Engineer: The target is a winged helix-turn-helix transcriptional regulator from a Bdellovibrionales bacterium.

Target sequence: MQETKQHYNYKDLSIIFSLLSSELRLRIIHHLSQQESTVSEIVARVDASKHNVSQQLKSLSILGIVERKKVGRFVYCKLKGEFDWSMVEQLQLKTSPMMTHLSPSNDPVCQQEDQKELSA

Starting minibinder: DEDLRKFIRNIRNIGFSAFQMVVANAIANGGSDPKKAEKEIKEAVKAFEEFLKKLEKLEKKLLKELKKKKKG

Predicted complex (target, then binder):
Amino acid sequence: MQETKQHYNYKDLSIIFSLLSSELRLRIIHHLSQQESTVSEIVARVDASKHNVSQQLKSLSILGIVERKKVGRFVYCKLKGEFDWSMVEQLQLKTSPMMTHLSPSNDPVCQQEDQKELSA
Amino acid sequence: DEDLRKFIRNIRNIGFSAFQMVVANAIANGGSDPKKAEKEIKEAVKAFEEFLKKLEKLEKKLLKELKKKKKG
Repeated sequence: MQETKQHYNYKDLSIIFSLLSSELRLRIIHHLSQQESTVSEIVARVDASKHNVSQQLKSLSILGIVERKKVGRFVYCKLKGEFDWSMVEQLQLKTSPMMTHLSPSNDPVCQQEDQKELSA
Repeated sequence: DEDLRKFIRNIRNIGFSAFQMVVANAIANGGSDPKKAEKEIKEAVKAFEEFLKKLEKLEKKLLKELKKKKKG
């Protein structure tokens, strides 16, 4: 019981599959596997609202899949590491609401991610 | 596209590895409650089948969209 704490149970499996089968989330991860990008660049690639993309990026950052960094008024996103099976072992599966249901973000940072469009 | 197919294959492999871990864990713990273990394995199989269906559908959709972009 105490040898490893990486035992996945049925609940963890459901969370992992939900993570891996979301079309929008997978489009974002696929794009980031090729290049780091701002939120606006990701929105241009995927068919979703900026708020939806921002919510997904926040969730992926909490899960430890994506890193976000601010350069001036822009937020750049990149994959934190290699996207393979080892990533699943390192996942922090503590935040059930963030993985199954995405609520609208009230975080001011999400609104700041629109600034690239204002400057263009 | 080979890159997209490889990406989807990696996702499938990740899902399968997680599924195998759950089944193995249910078997290892099933000695104390075999009915619970059987139910957990059944739920895992169902979830994995649903995952594979969603992933296959997504792969076809993305490949179709990629073909449309490449004609331009």

Analyst: All structures and outcomes here are computed by a structural model, so they are plausible but unconfirmed by measurement.

Engineer: What happens with F7W and I14P together in the binder's first helix?

Analyst: Predicted affinity is far lower, and the model finds no reliable placement for this variant. In the starting design, F7 rests against target I29, H30 and F83, while I14 nestles among L20, F83, D84, W85 and V88. Tryptophan may be too bulky and proline may distort the helix, but their effects can't be separated.

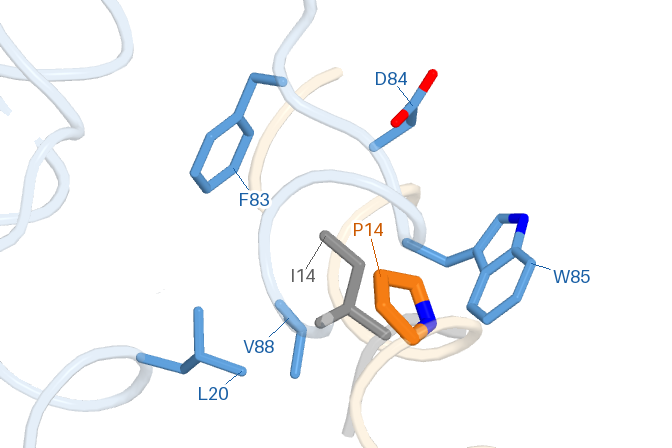
I14P laid onto the earlier design's pose near target L20, F83, D84, W85 and V88, with the old side chain gray, the new one orange and target residues blue. Each close-up shows one of several predicted models, with close polar atoms joined by dashes; the text counts only contacts that most of the models share.

Engineer: And I14S on its own?

Analyst: The modelled interaction gets weaker. Serine only grazes target F83 and D84, losing isoleucine's contacts with L20, W85 and V88. A small polar group probably leaves this largely hydrophobic patch underfilled. The starting design remains the running best.

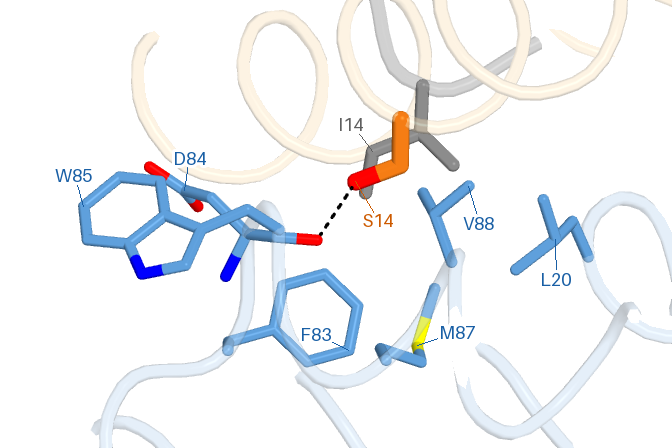
I14S with target L20, F83, D84, W85, M87 and V88.

Engineer: What about K69E, near the end of the second helix?

Analyst: It is predicted to be beneficial and becomes the running best. Binder K69 sits close to target R45, another positive charge. Glutamate makes no steady target contact, so the gain likely comes from removing repulsion. Elsewhere, binder S17, A18 and M21 gain contact with target W85, while binder F7 loses F83.

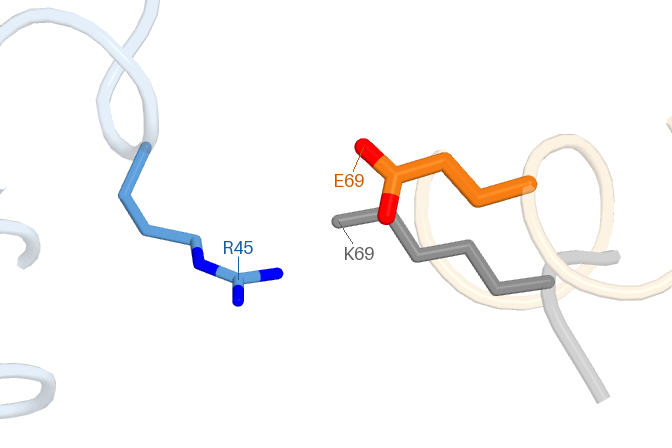
K69E with target R45.

Engineer: How does I14S fare with E69 in place?

Analyst: This is a much poorer predicted binder than the running best, with no dependable bound arrangement. Isoleucine still meets target L20, F83, D84, W85 and V88 in the running best, and the cost of serine in both backgrounds suggests that this hydrophobic bulk anchors the first helix.

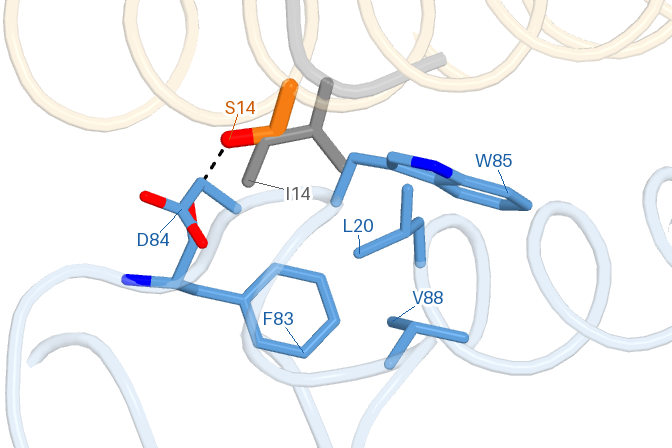
I14S with target L20, F83, D84, W85 and V88.

Engineer: What does D3L do?

Analyst: It is predicted to be strongly deleterious, and the model can't place the binder with confidence. D3, at the start of the first helix, hydrogen-bonds to target H30 and Q34. Leucine's side chain can make neither bond, which may leave that end unsecured.

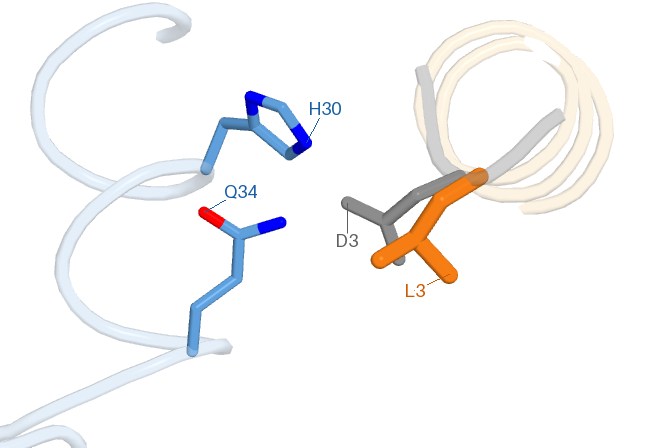
D3L laid onto the earlier design's pose, with target H30 and Q34.

Engineer: How about A18Y, further along that helix?

Analyst: Predicted affinity is lower. Alanine fits against target I16 and W85; tyrosine keeps I16 and reaches Y8 and Q92, but loses W85. Binder D3 also loses its hydrogen bond to Q34, N10 its bond to the target's F83 backbone, and I11 its contact with F83. The large ring seems to unsettle the whole helix.

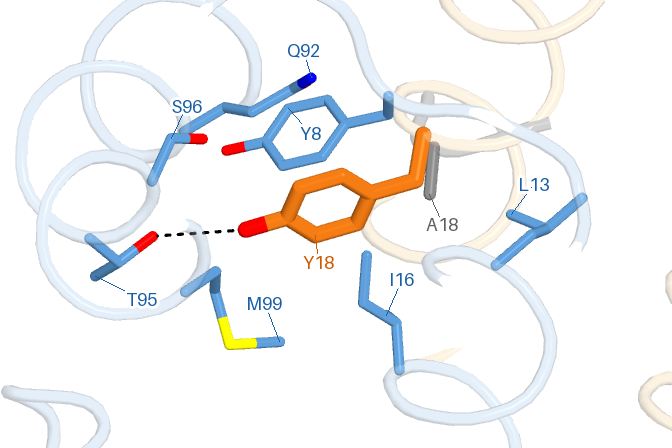
A18Y with the old binder laid onto the new pose, showing target Y8, L13, I16, Q92, T95, S96 and M99.

Engineer: And next door, S17K?

Analyst: The modelled interaction gets stronger, so K17 joins E69 in the running best. Both serine and lysine touch target W85, so the contacts alone don't explain the gain. Lysine's long chain may cover the indole better, or its greater helix propensity may help.

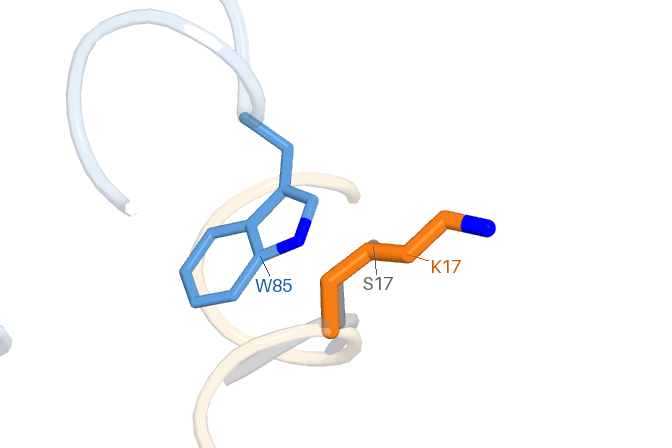
S17K with target W85.

Engineer: What if F7V is paired with K17L?

Analyst: That variant is a far poorer predicted binder. F7 spans target L26, I29 and H30, whereas valine keeps only I29; L17 still touches W85. The binder shifts, bringing its I8 to target L26 and its L66 to H30, but N10 loses its backbone bond to F83, I11 loses L26 and I14 loses D84. Removing the ring is a plausible cause, though neither mutation is isolated.

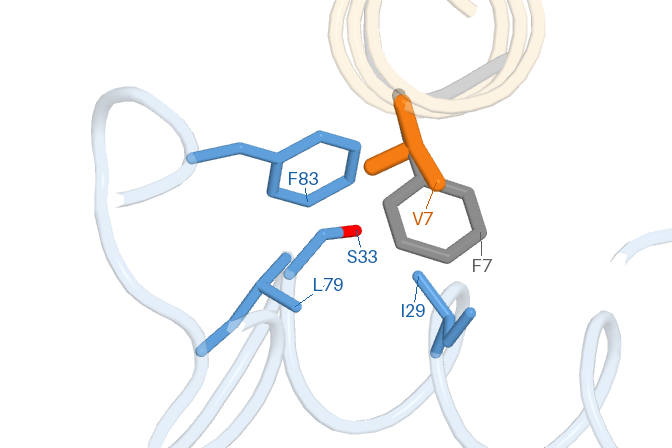
F7V with the old binder laid onto the new pose, showing target I29, S33, L79 and F83.

Engineer: What comes of I11V with G15A, both in the first helix?

Analyst: The pair is predicted to be deleterious. I11 touches target L20, L26 and F83, and the shorter valine retains only L20. Glycine just brushes target F17 and L20, while alanine settles against F17. Binder F7 also regains F83. Those gains apparently don't compensate, though either mutation could carry the cost.

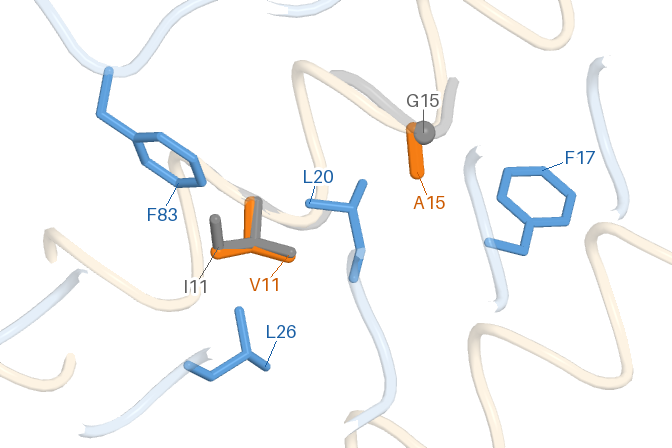
I11V and G15A with target F17, L20, L26 and F83.

Engineer: And G15M alone?

Analyst: Predicted affinity is much lower, and no convincing complex emerges. G15 lies near target F17 and L20 with no side chain to accommodate. There is probably too little room for methionine where the helix approaches the target.

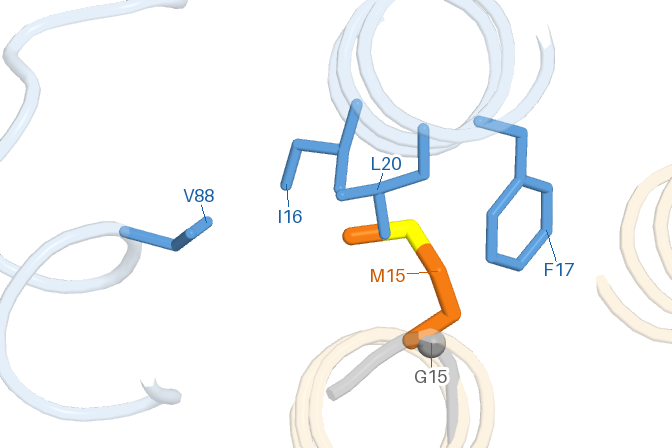
G15M laid onto the earlier design's pose, with target I16, F17, L20 and V88.

Engineer: What is the result of D3P?

Analyst: The modelled interaction gets weaker. The hydrogen bonds to target H30 and Q34 disappear, and proline makes no lasting contact in their place. A helix's first turn often tolerates proline, but, like leucine, it offers no polar side chain for these partners.

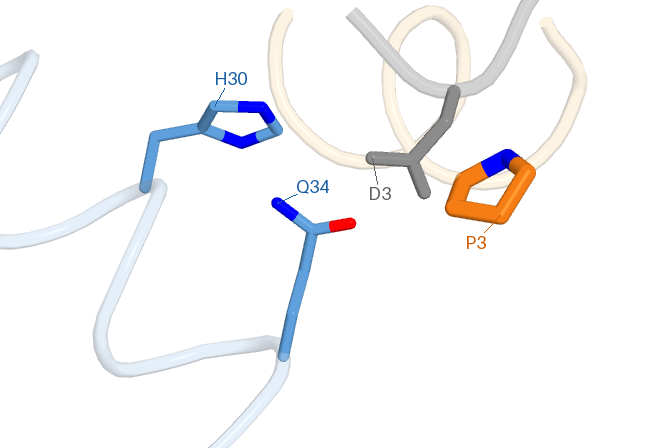
D3P with target H30 and Q34.

Engineer: How do M21F and F48Y do together?

Analyst: They give a poorer predicted binder. Position 21, in the first helix, still touches target Y8 and W85, and position 48, in the second, still touches F17. The unchanged partners don't explain the loss. A rigid ring may fit less well than methionine, or tyrosine's hydroxyl may be awkward to bury.

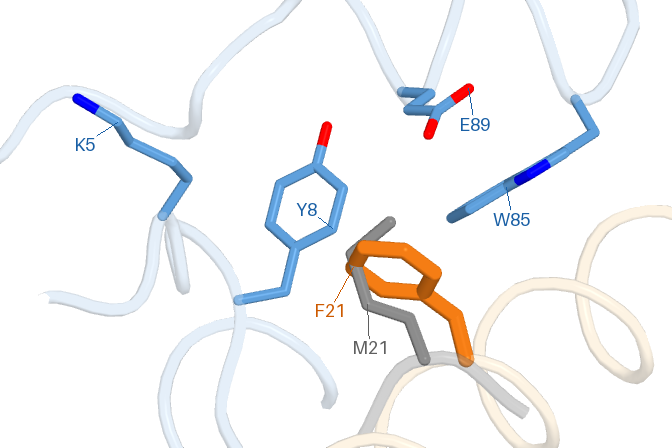
M21F with target K5, Y8, W85 and E89.

Engineer: What about F7L with A44Q?

Analyst: The combination is predicted to be highly deleterious, leaving the binder's placement uncertain. Leucine replaces the ring lying against target L26, I29 and H30. A44, in the second helix, only skims target Y10 and L13, and glutamine might crowd them. Either mutation could be responsible.

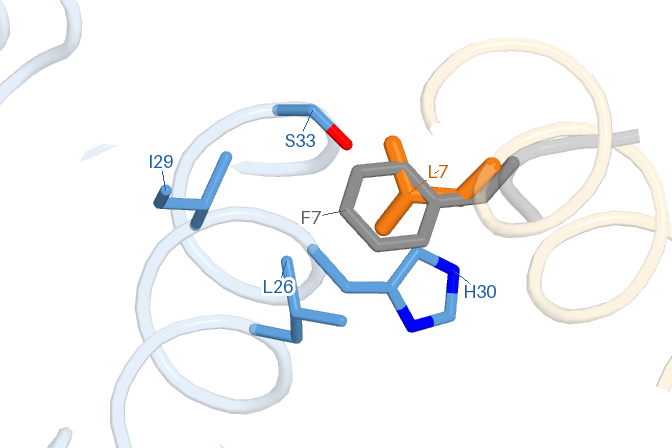
F7L laid onto the earlier design's pose, with target L26, I29, H30 and S33.

Engineer: What does D3Q give?

Analyst: Lower predicted affinity. Glutamine keeps the hydrogen bond to target Q34 but loses the one to H30. Taken with leucine and proline, this suggests that aspartate's short, charged side chain is particularly suited to engaging both.

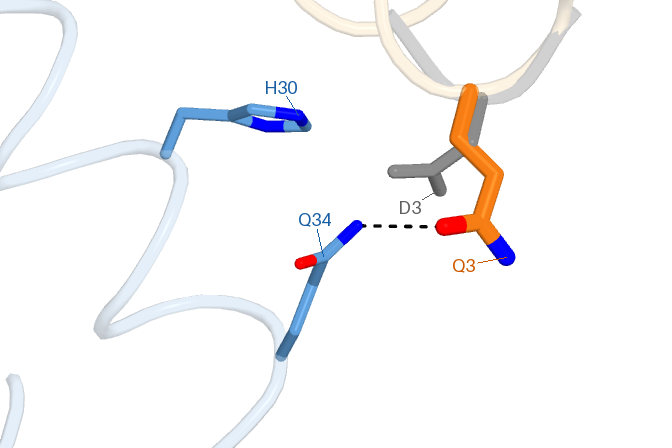
D3Q with target H30 and Q34.

Engineer: And L62N, in the second helix?

Analyst: The modelled interaction gets much weaker. Leucine lies against target R27, while asparagine hydrogen-bonds to it instead. Arginine has a long hydrocarbon stem, and covering it may be worth more than a polar bond that competes with water. Asparagine is also less suited to a helix.

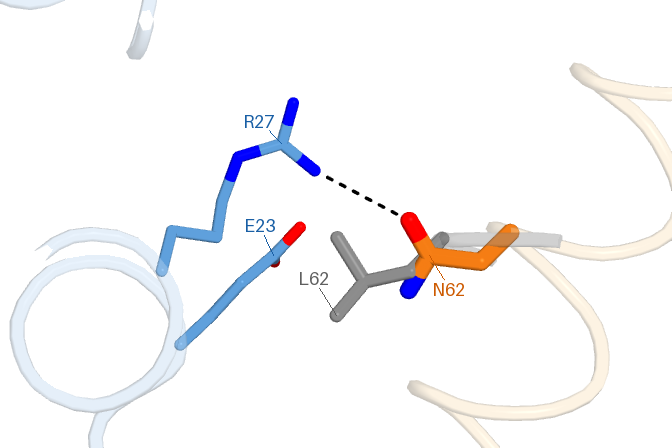
L62N with target E23 and R27.

Engineer: What happens when F51Q is combined with E69D?

Analyst: Predicted affinity falls far below that of the running best, and the model settles on no trustworthy arrangement. F51, midway along the second helix, covers hydrophobic target F17 and L20, while E69 has no steady partner. Losing the ring is the likelier cause, but the pair doesn't establish that.

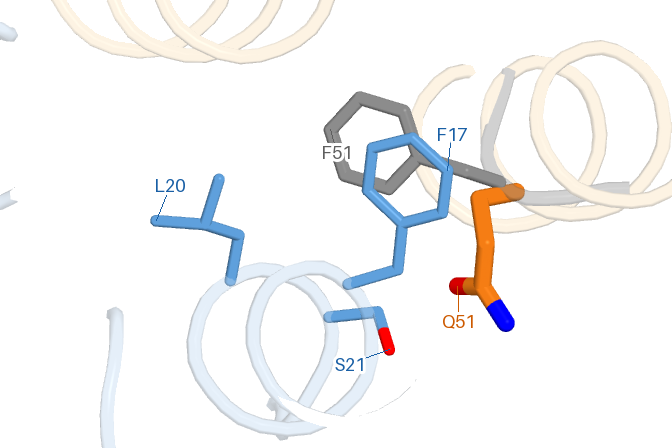
F51Q laid onto the earlier design's pose, with target F17, L20 and S21.

Engineer: How about A47L with L58I, both in the second helix?

Analyst: This is a better predicted binder, and both mutations enter the running best. A47 touches only target F17, whereas leucine also reaches Y10 and S14. Isoleucine at 58 keeps target E23 and L26 and adds S21. Both seem to fill out the interface, and neither can take the credit alone.

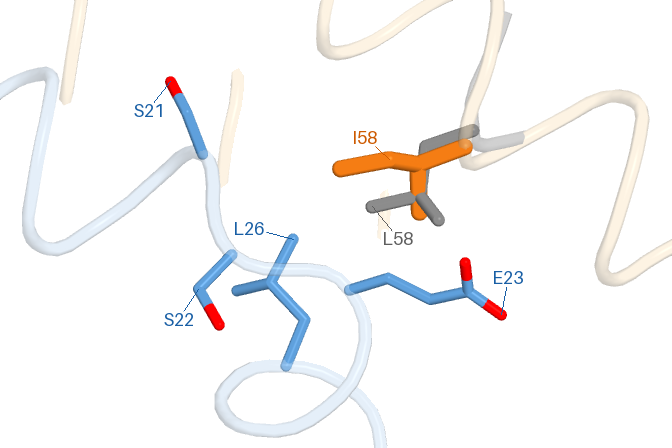
L58I with target S21, S22, E23 and L26.

Engineer: Which design comes out best overall?

Analyst: That one, carrying S17K, A47L, L58I and K69E. It is a far better predicted binder than the start, with a confidently modelled interface.

Final sequence: DEDLRKFIRNIRNIGFKAFQMVVANAIANGGSDPKKAEKEIKEAVKLFEEFLKKLEKIEKKLLKELKKEKKG

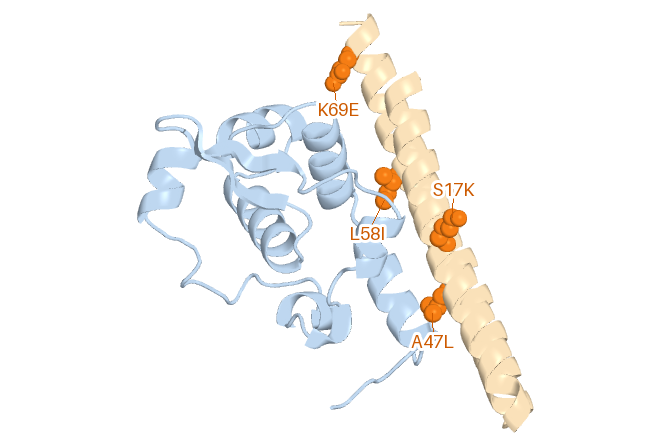
The whole final complex, with the target pale blue, the binder pale orange and side chains that differ from the start as orange spheres.

Engineer: So what does this target want from a binder?

Analyst: The predictions favor a hydrophobic face spread over two helices. On the binder's first helix, that means I14 against target L20, F83, W85 and V88, with lysine preferred to serine at 17 beside W85. On the second, it means L62 along target R27, and L47 with I58 covering the stretch from target Y10 to L26. Binder F7, I11 and F51 also look worth keeping for the hydrophobic surface around target F17, L20, L26 and I29, though they change only in paired mutations.

Polar contacts frame that face. The predictions favor aspartate at binder position 3 for target H30 and Q34, and glutamate over lysine at 69 near R45. The best design also has binder N10 bonding to the target's F83 backbone, and salt bridges from binder K61 to target E23 and binder E65 to target R27, though none of these is mutated.

The predictions favor keeping binder positions 15 and 18 small, and avoiding small polar replacements at 14 and 62 or a positive charge facing target R45.